# Shaping a minibinder against alpha-ribazole phosphatase

The target is alpha-ribazole phosphatase from Budviciaceae, or possibly one domain of it. The binder has 63 residues, forming three helices and a tail.

Target sequence: MSLHNTYYVLRHGNSLANQQKIVISDIQHGRDAYGLSPWGIAQVVRTLENWPFPKPDIIFHSDFKRTTETAALVSDHLSVPLKPNPALRERYFGDFEKLDDSHYPPVWQHDAEDPEHEFGNVESLESVCARQMAFIKELEQQYNGKHILLVGHGDPLQILLTHFLDKPLNQHRELVHLETAEVRALIPEYDKA

Starting binder: MWRRSFRAFLRRLGFDDPPEIERILEVFERFFSNFPEYLPELARKIDEALSNPDYDPPDDDYQ

Co-folded model of the target and the binder:
Amino acid sequence: MSLHNTYYVLRHGNSLANQQKIVISDIQHGRDAYGLSPWGIAQVVRTLENWPFPKPDIIFHSDFKRTTETAALVSDHLSVPLKPNPALRERYFGDFEKLDDSHYPPVWQHDAEDPEHEFGNVESLESVCARQMAFIKELEQQYNGKHILLVGHGDPLQILLTHFLDKPLNQHRELVHLETAEVRALIPEYDKA
Amino acid sequence: MWRRSFRAFLRRLGFDDPPEIERILEVFERFFSNFPEYLPELARKIDEALSNPDYDPPDDDYQ
């Protein structure tokens, strides 16, 4: 895919959901609660002190509290405007919402075996990819030659990265793990050739 | 004053380079100046963590 803008992705810093080891994937639970943990804020600040890319022209972020707070730290530190967008939301985990986060590996196993599964009413890999790609296509119509930062969640951003590597979505956990507060270029350098 | 508690917390997490710690605190200070509503909540979280001798950085392999 040929893009007119340069995209970077940032996974939110460690959150209270991570700290408590519970699944928070529903916006009704995650918009106003489960923000960054103290560790998560320190992680984001360290990433900002060592920022490895050009300064973004604009930030788009998921409207979960943990991603909103991460984006706010980046926006303040780099003096960059920000806008929320629901396309960047966490992957909805259906029946596993508010349960122990030990439910993630079984879902990932189903992902690997059948990328169209809806085990536990979990949002499909294709749905997550489609909503993020629709947003990127919208941004490609609105911006040209810009550096754009997308602040989102671990699983959705790994799915998006997998798509841009031209790999099947069921391999999204085979990529190098995107750590909390890690920023990465959406398209690796070697793909420019 | 929140700086003393936050410095202690950063050291508890394994930050051991004093110039880096002070740069982090400066980022917090500017952030709280622009978004004062975050300071009381985060200060409370840090005081609770400092009161727990078994507090460790969380595992973040998920979400």

The site includes a helical face on the target, where Pro38, Trp39, Ile41, Val45 and Leu73 offer nonpolar surface bordered by Arg46, Glu49 and Asp76. The binder's tail reaches a second patch around target Arg11 and Tyr104. All structures here are model-generated, and their binding effects are predicted rather than measured. The starting binder is the current lead until a variant outranks it.

## 1. R30Y and D60L

Does predicted binding go up, down or stay flat with R30Y and D60L?

Down. Binder Arg30, in helix 2, forms a salt bridge with target Asp76, and tail residue Asp60 hydrogen-bonds to target Thr180. Tyrosine lacks the charge and leucine the polar side chain. Either loss could matter, but the variant has no reliable pose to inspect.

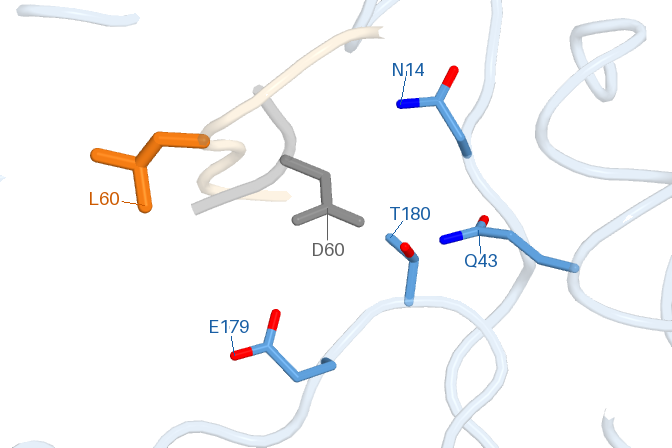
D60L near target Glu179 and Thr180, with the old side chain gray, the new one orange and target residues blue. Throughout, dashed lines are the polar contacts of just the one model drawn; a bond that most other predictions lack is treated as absent in the text.

## 2. F15W and P57N

Before F15W and P57N go on the order sheet, are they predicted to hurt binding?

No, they are essentially neutral. In the binder's first loop, Trp15 covers target Trp39, Ala42 and Arg46 just as phenylalanine does, suggesting room for a larger ring. In the tail, Asn57 only grazes the target Trp39 that proline rests against. Neither change is kept.

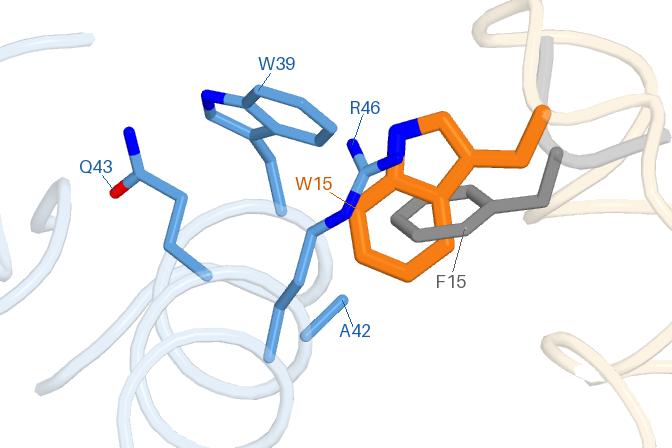
F15W beside target Trp39, Ala42 and Arg46.

## 3. L10P, R23M and F31Y

Is the variant with L10P, R23M and F31Y a stronger binder in the model?

No, it is predicted to be far weaker. No trustworthy pose emerges. Binder Leu10 hardly meets the target, but proline may disrupt helix 1. In helix 2, Met23 cannot keep the salt bridge to target Glu49, and Tyr31 adds a hydroxyl to a ring that lies against target Ala72 and Leu73.

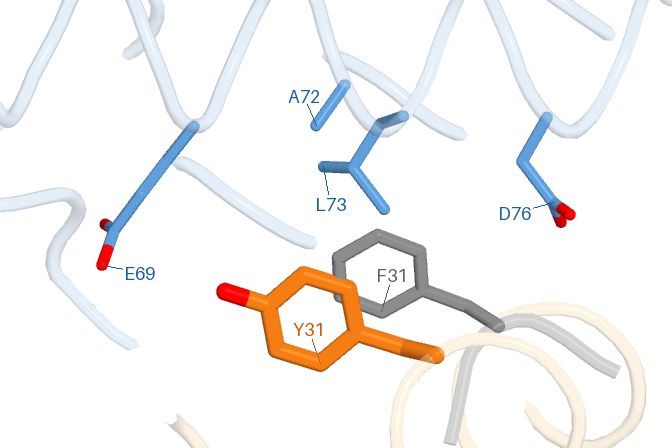
F31Y beside target Ala72, Leu73 and Asp76.

## 4. F31V, L42I and Q63S

Is the variant with F31V, L42I and Q63S expected to be stronger or weaker than the current lead?

Weaker. Binder Phe31 covers target Ala72, Leu73 and Asp76, Leu42 in helix 3 contacts target Pro38 and Ile41, and the terminal Gln63 hydrogen-bonds to the target backbone. Valine may be too short to replace the ring, though the pose is too uncertain to assign blame.

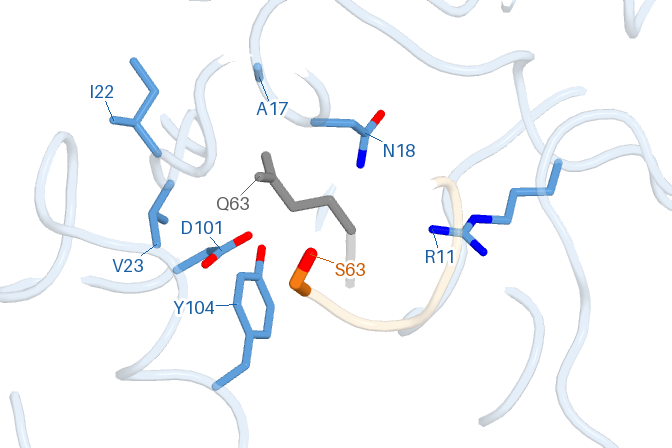
Q63S near target Arg11, Asn18 and Tyr104, with the variant laid onto the earlier pose.

## 5. E20L, R23K and K45H

Up, down or flat: what do E20L, R23K and K45H do to predicted binding?

Flat. Binder helix 2 loses its salt bridges to target Arg46 and Glu49, but Leu20 lies against both residues and Lys23 still touches Glu49. In helix 3, His45 keeps contact with target Pro38 and hydrogen-bonds to target Gln19. The new contacts may offset the lost ones, and the current lead stays.

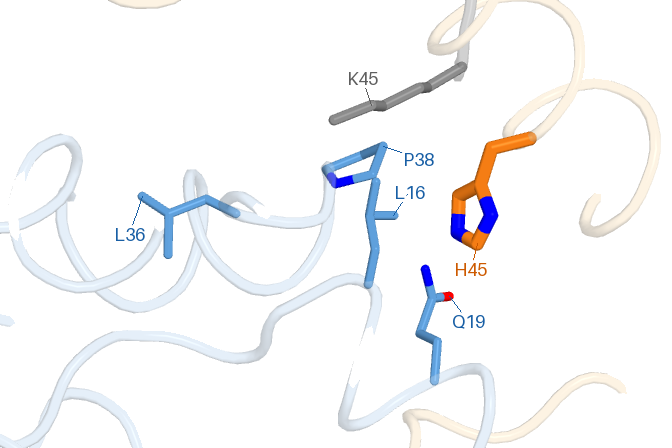
K45H near target Leu16, Gln19 and Pro38.

## 6. E20F, R23K and R30I

Would ordering E20F, R23K and R30I mean a loss of predicted binding?

Yes, a large one, with no dependable pose. The changes touch three helix 2 salt bridges, to target Arg46, Glu49 and Asp76. R23K also appears in the neutral variant 5, so suspicion falls more on the bulky binder Phe20 or the uncharged Ile30.

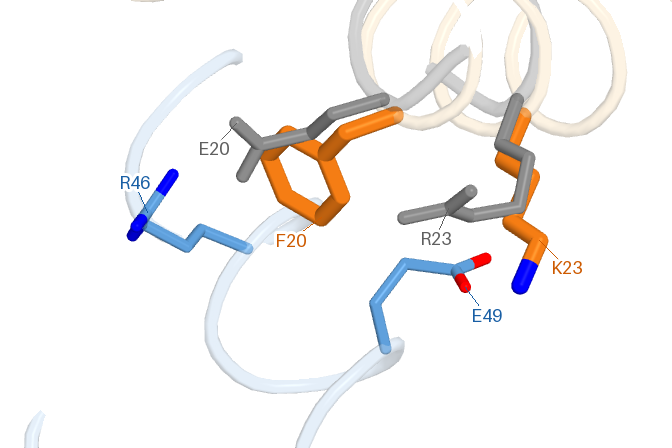
E20F and R23K opposite target Arg46 and Glu49.

## 7. F9Y, F31L, P58R and Q63S

Do F9Y, F31L, P58R and Q63S make a stronger predicted binder?

Yes, much stronger, and this variant becomes the current lead. The pose shifts. In helix 1, binder Tyr9 keeps the contact with target Pro38, adds packing on Trp39, and hydrogen-bonds to target Gln19 and the Trp39 backbone. A hydroxyl plausibly suits this spot, where polar groups border nonpolar surface.

Binder Leu31 settles against target Ile41 and Leu73. In the tail, Arg58 retains proline's contact with target Trp39, and Ser63 trades glutamine's reach to target Ile22 and Ile24 for a hydrogen bond to Asn18. No single change can take the credit.

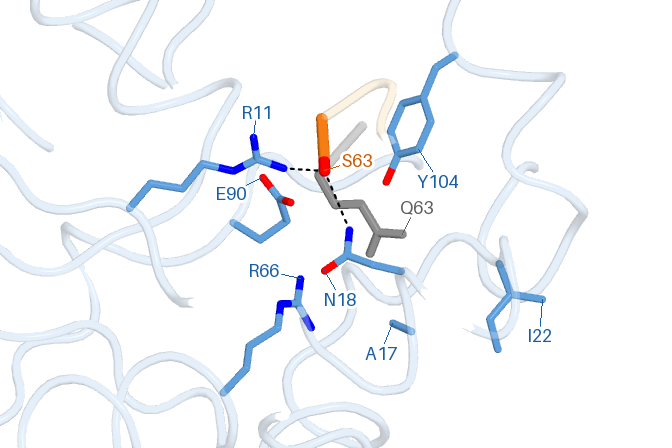
Q63S among target Arg11, Asn18, Ile22 and Tyr104.

## 8. L42I, R58D, D60R and S63N

Which better describes the variant with L42I, R58D, D60R and S63N: a stronger predicted binder or a weaker one?

A weaker one. Binder Ile42 still meets target Pro38, but the short Asp58 only brushes target Trp39. Binder Arg60 gains salt bridges to target Asp100 and Asp101, while turning an attraction to target Lys21 into a likely repulsion. Asn63 adds hydrogen bonds, yet Leu31 loses its packing on target Ile41 and Leu73. The polar gains apparently fail to cover the losses.

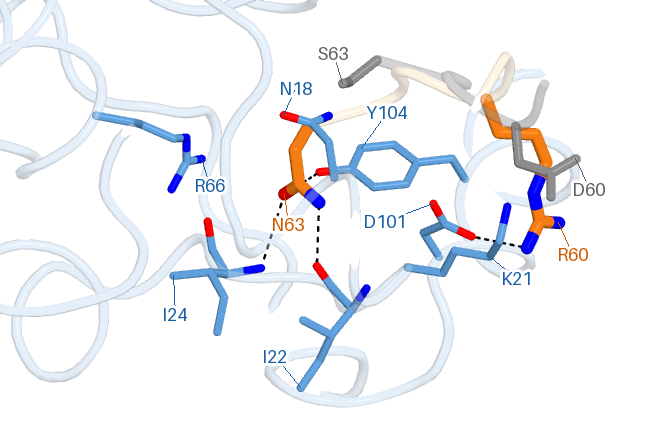
S63N and D60R near target Lys21, Asp101 and Tyr104.

## 9. L13I, F15K, L42M and Y62K

With L13I, F15K, L42M and Y62K, is computed binding up, down or flat?

Sharply down, and the model finds no convincing pose. Binder Leu13 and Leu42, which rest on target Trp39 and Pro38, receive fairly mild replacements. The likelier trouble is swapping two rings for lysines: binder Phe15 lies against target Ala42 and Arg46, and Tyr62 against target Tyr104, Pro105 and Trp108.

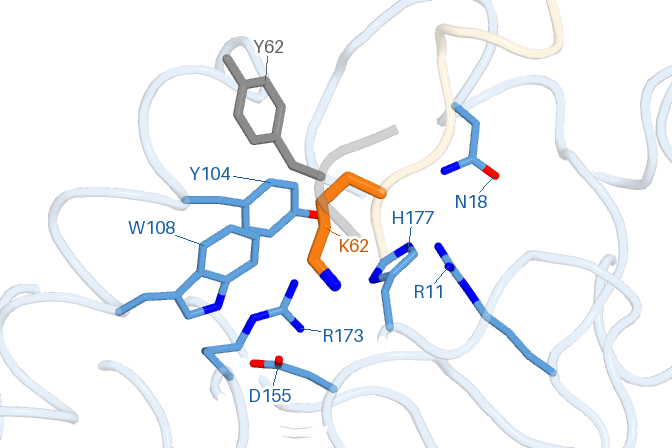
Y62K near target Tyr104 and Trp108.

## 10. F15K and R58K

Before anyone orders F15K and R58K, does the model expect binding to suffer?

Yes, badly. Neither binder lysine keeps a stable contact with the target. The pose moves, and binder Tyr9 and Leu13 lose their hold on target Trp39. Lys15 may be repelled by target Arg46, while Lys58 lacks arginine's flat end group for lying against a ring.

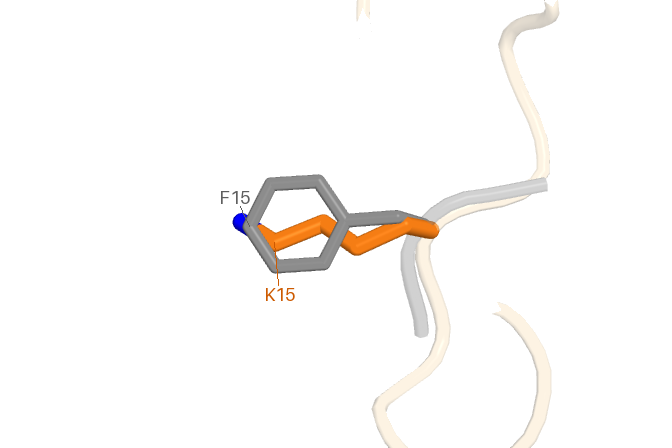
F15K, with the old binder laid onto the new pose and no target residue close enough to draw.

## 11. F15Y, L31M, R58L and Y62R

Is the variant with F15Y, L31M, R58L and Y62R predicted to bind more strongly?

No, far more weakly. All four binder positions pack against the target in the current lead. Tyr15 and Met31 broadly preserve their character, whereas Leu58 shortens the side chain at target Trp39 and Arg62 removes the ring beside target Trp108. With no credible pose, the cause stays open.

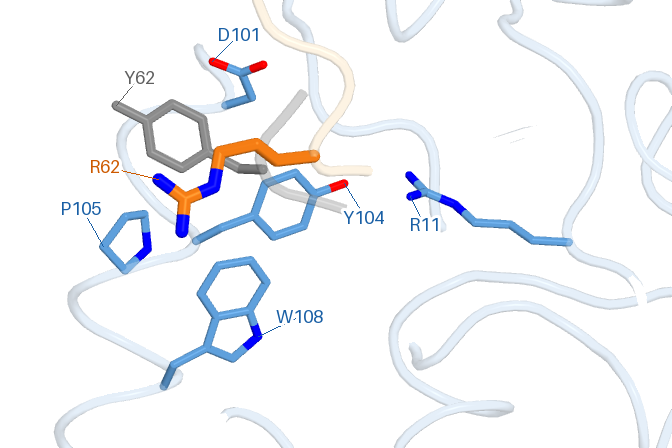
Y62R near target Asp101, Tyr104, Pro105 and Trp108.

## 12. F15L and L42F

Do F15L and L42F leave a stronger or a weaker predicted binder than the current lead?

A much weaker one, whose placement is uncertain. Binder Leu15 offers less surface to target Ala42 and Arg46, while Phe42 may crowd target Pro38. Both remain hydrophobic, so shape probably matters at one or both positions.

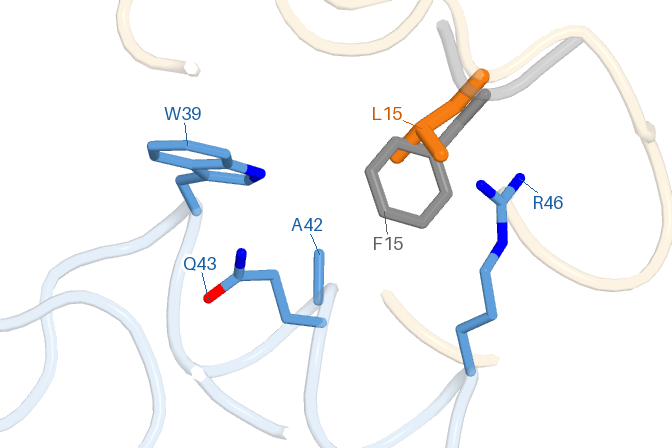
F15L near target Trp39, Ala42 and Arg46, with the variant laid onto the earlier pose.

## 13. R58F and Y62I

Do R58F and Y62I send predicted binding up, down or neither?

Far down, again without a reliable pose. Binder Phe58 replaces the flexible arginine at target Trp39 with a rigid ring. Ile62 lacks tyrosine's broad face for target Tyr104, Pro105 and Trp108. Every variant that replaces binder Tyr62 fares poorly, though each also changes position 15 or 58.

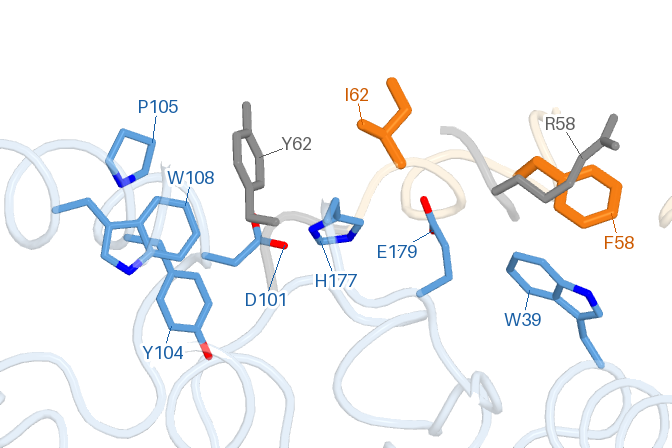
Y62I and R58F near target Trp39, Tyr104 and Trp108, with the variant laid onto the earlier pose.

## 14. N34R, K45A and D61A

If N34R, K45A and D61A go on the order sheet, does predicted binding suffer?

No, it improves, and this variant becomes the current lead. Binder position 34, in helix 2, has no lasting target contact before or after. Lys45 has none either, but the small Ala45 meets target Pro38, and its backbone hydrogen-bonds to target Gln19.

In the tail, Ala61 exchanges a salt bridge with target Arg11 for a backbone hydrogen bond and removes a negative charge near target Glu179. Closer fit and less repulsion may together outweigh binder Leu31's lost packing.

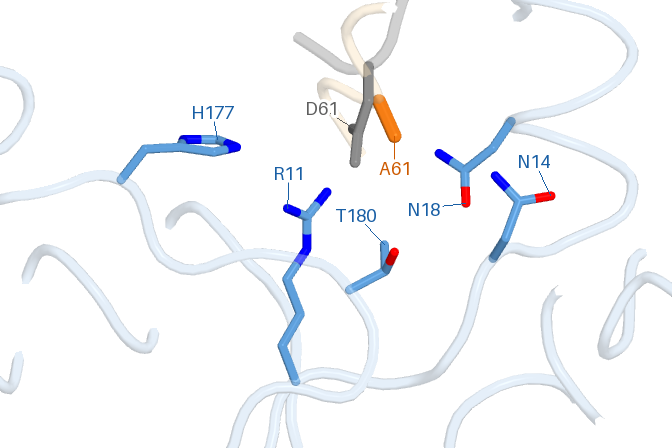
D61A near target Arg11, Asn18 and Thr180.

## 15. E20W, F28V, E48Y and A61Q

Is the variant with E20W, F28V, E48Y and A61Q a stronger predicted binder?

No, it is far weaker. Binder Trp20 gains packing and a hydrogen bond to target Glu49 but gives up the salt bridge to Arg46. Tyr48, in helix 3, gains contact with target Gln19. However, Val28 in helix 2 no longer reaches target Pro38, Gln61 loses the backbone bond to target Arg11, and binder Tyr9 lets go of target Trp39. These losses seem to dominate.

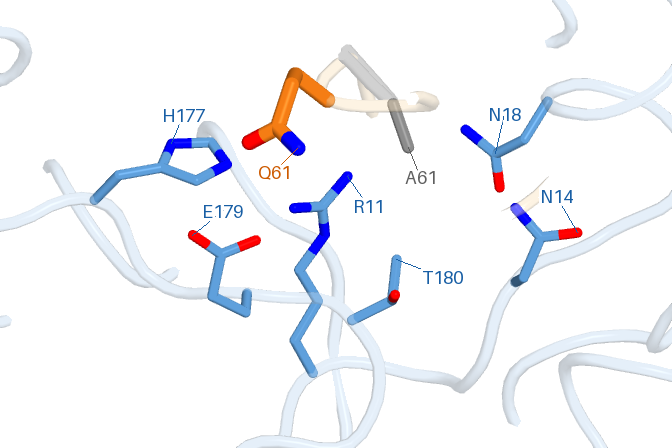
A61Q near target Arg11, His177 and Glu179.

## 16. Y9F, L10V, E20D and R58V

Stronger or weaker than the current lead: what is predicted for Y9F, L10V, E20D and R58V?

Much weaker, with no well-defined pose. Binder Phe9 lacks the hydroxyl for bonding to the target Trp39 backbone, and Val10 suits a helix less well than leucine. Asp20 and Val58 have less reach toward target Arg46 and Trp39, respectively. Any of these could contribute.

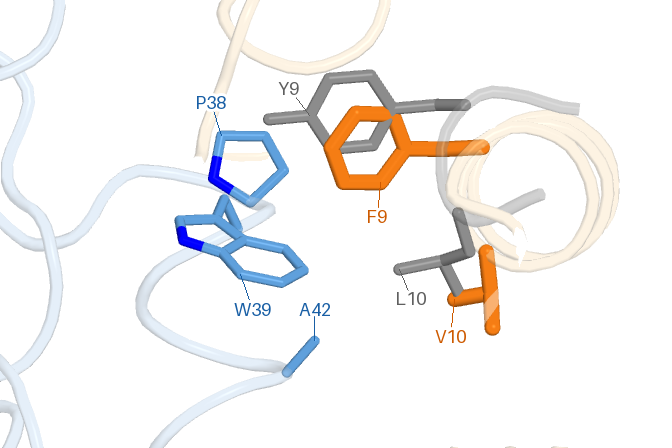
Y9F and L10V beside target Pro38, Trp39 and Ala42.

## 17. Y38S and L42I

Up, down or flat: how do Y38S and L42I affect predicted binding?

Up, and both changes are kept. In helix 3, binder Ser38 preserves tyrosine's hydrogen bond to target Glu69 with much less bulk. Ile42 extends its contact from target Pro38 to Ser37 and Ile41, and binder Arg30 regains its salt bridge to target Asp76. L42I also appears in two weaker variants, so its value may depend on its neighbors, perhaps on the room serine leaves.

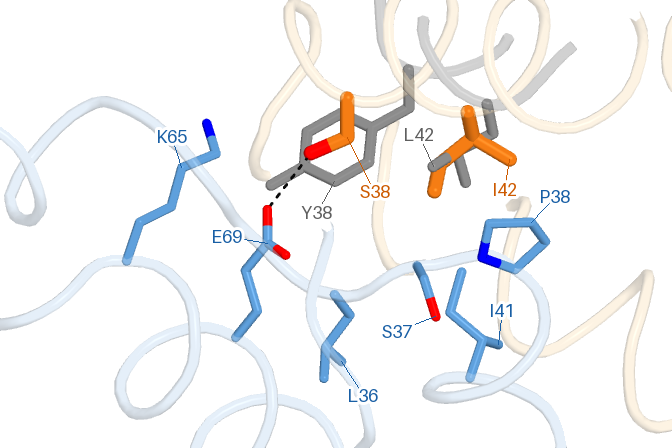
L42I and Y38S near target Pro38, Ile41 and Glu69.

## What does this target want from a binder?

The best design is variant 17, which carries F9Y, F31L, N34R, Y38S, L42I, K45A, P58R, D61A and Q63S. It is predicted to bind far better than the start, with a confidently modelled interface.

Final binder: MWRRSFRAYLRRLGFDDPPEIERILEVFERLFSRFPESLPEIARAIDEALSNPDYDPRDDAYS

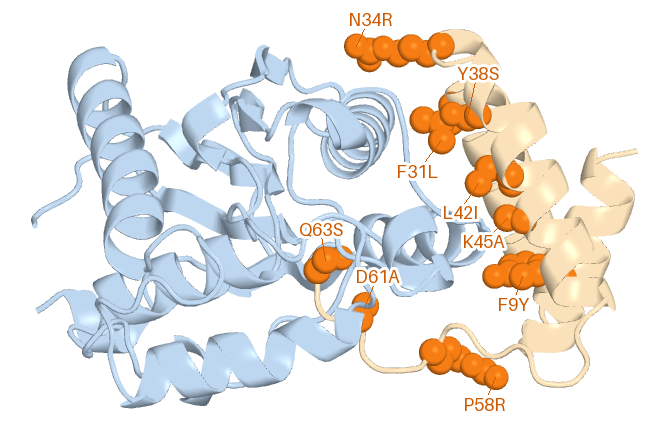
The final complex, with the target pale blue, the binder pale orange and side chains that differ from the start as orange spheres.

The predictions favor close packing around target Pro38, Trp39 and Ile41, supplied by binder Tyr9, Leu13, Phe28, Leu31 and Ile42, with Tyr9 also hydrogen-bonding. They favor phenylalanine, or possibly tryptophan, at binder position 15, arginine at 58 against target Trp39, and tyrosine at 62 against target Tyr104 and Trp108.

Small side chains appear to suit binder positions 38, 45, 61 and 63, the last two lying where the backbone bonds to target Arg11. At the rim, binder Glu20, Arg23 and Arg30 pair with target Arg46, Glu49 and Asp76, though the first two salt bridges seem replaceable.

The predictions argue against removing the rings at binder positions 15 and 62, adding large rings at 20 or 42, stripping the charge from 30, or putting proline in helix 1. Since every variant combines several changes, these preferences are inferences rather than isolated effects.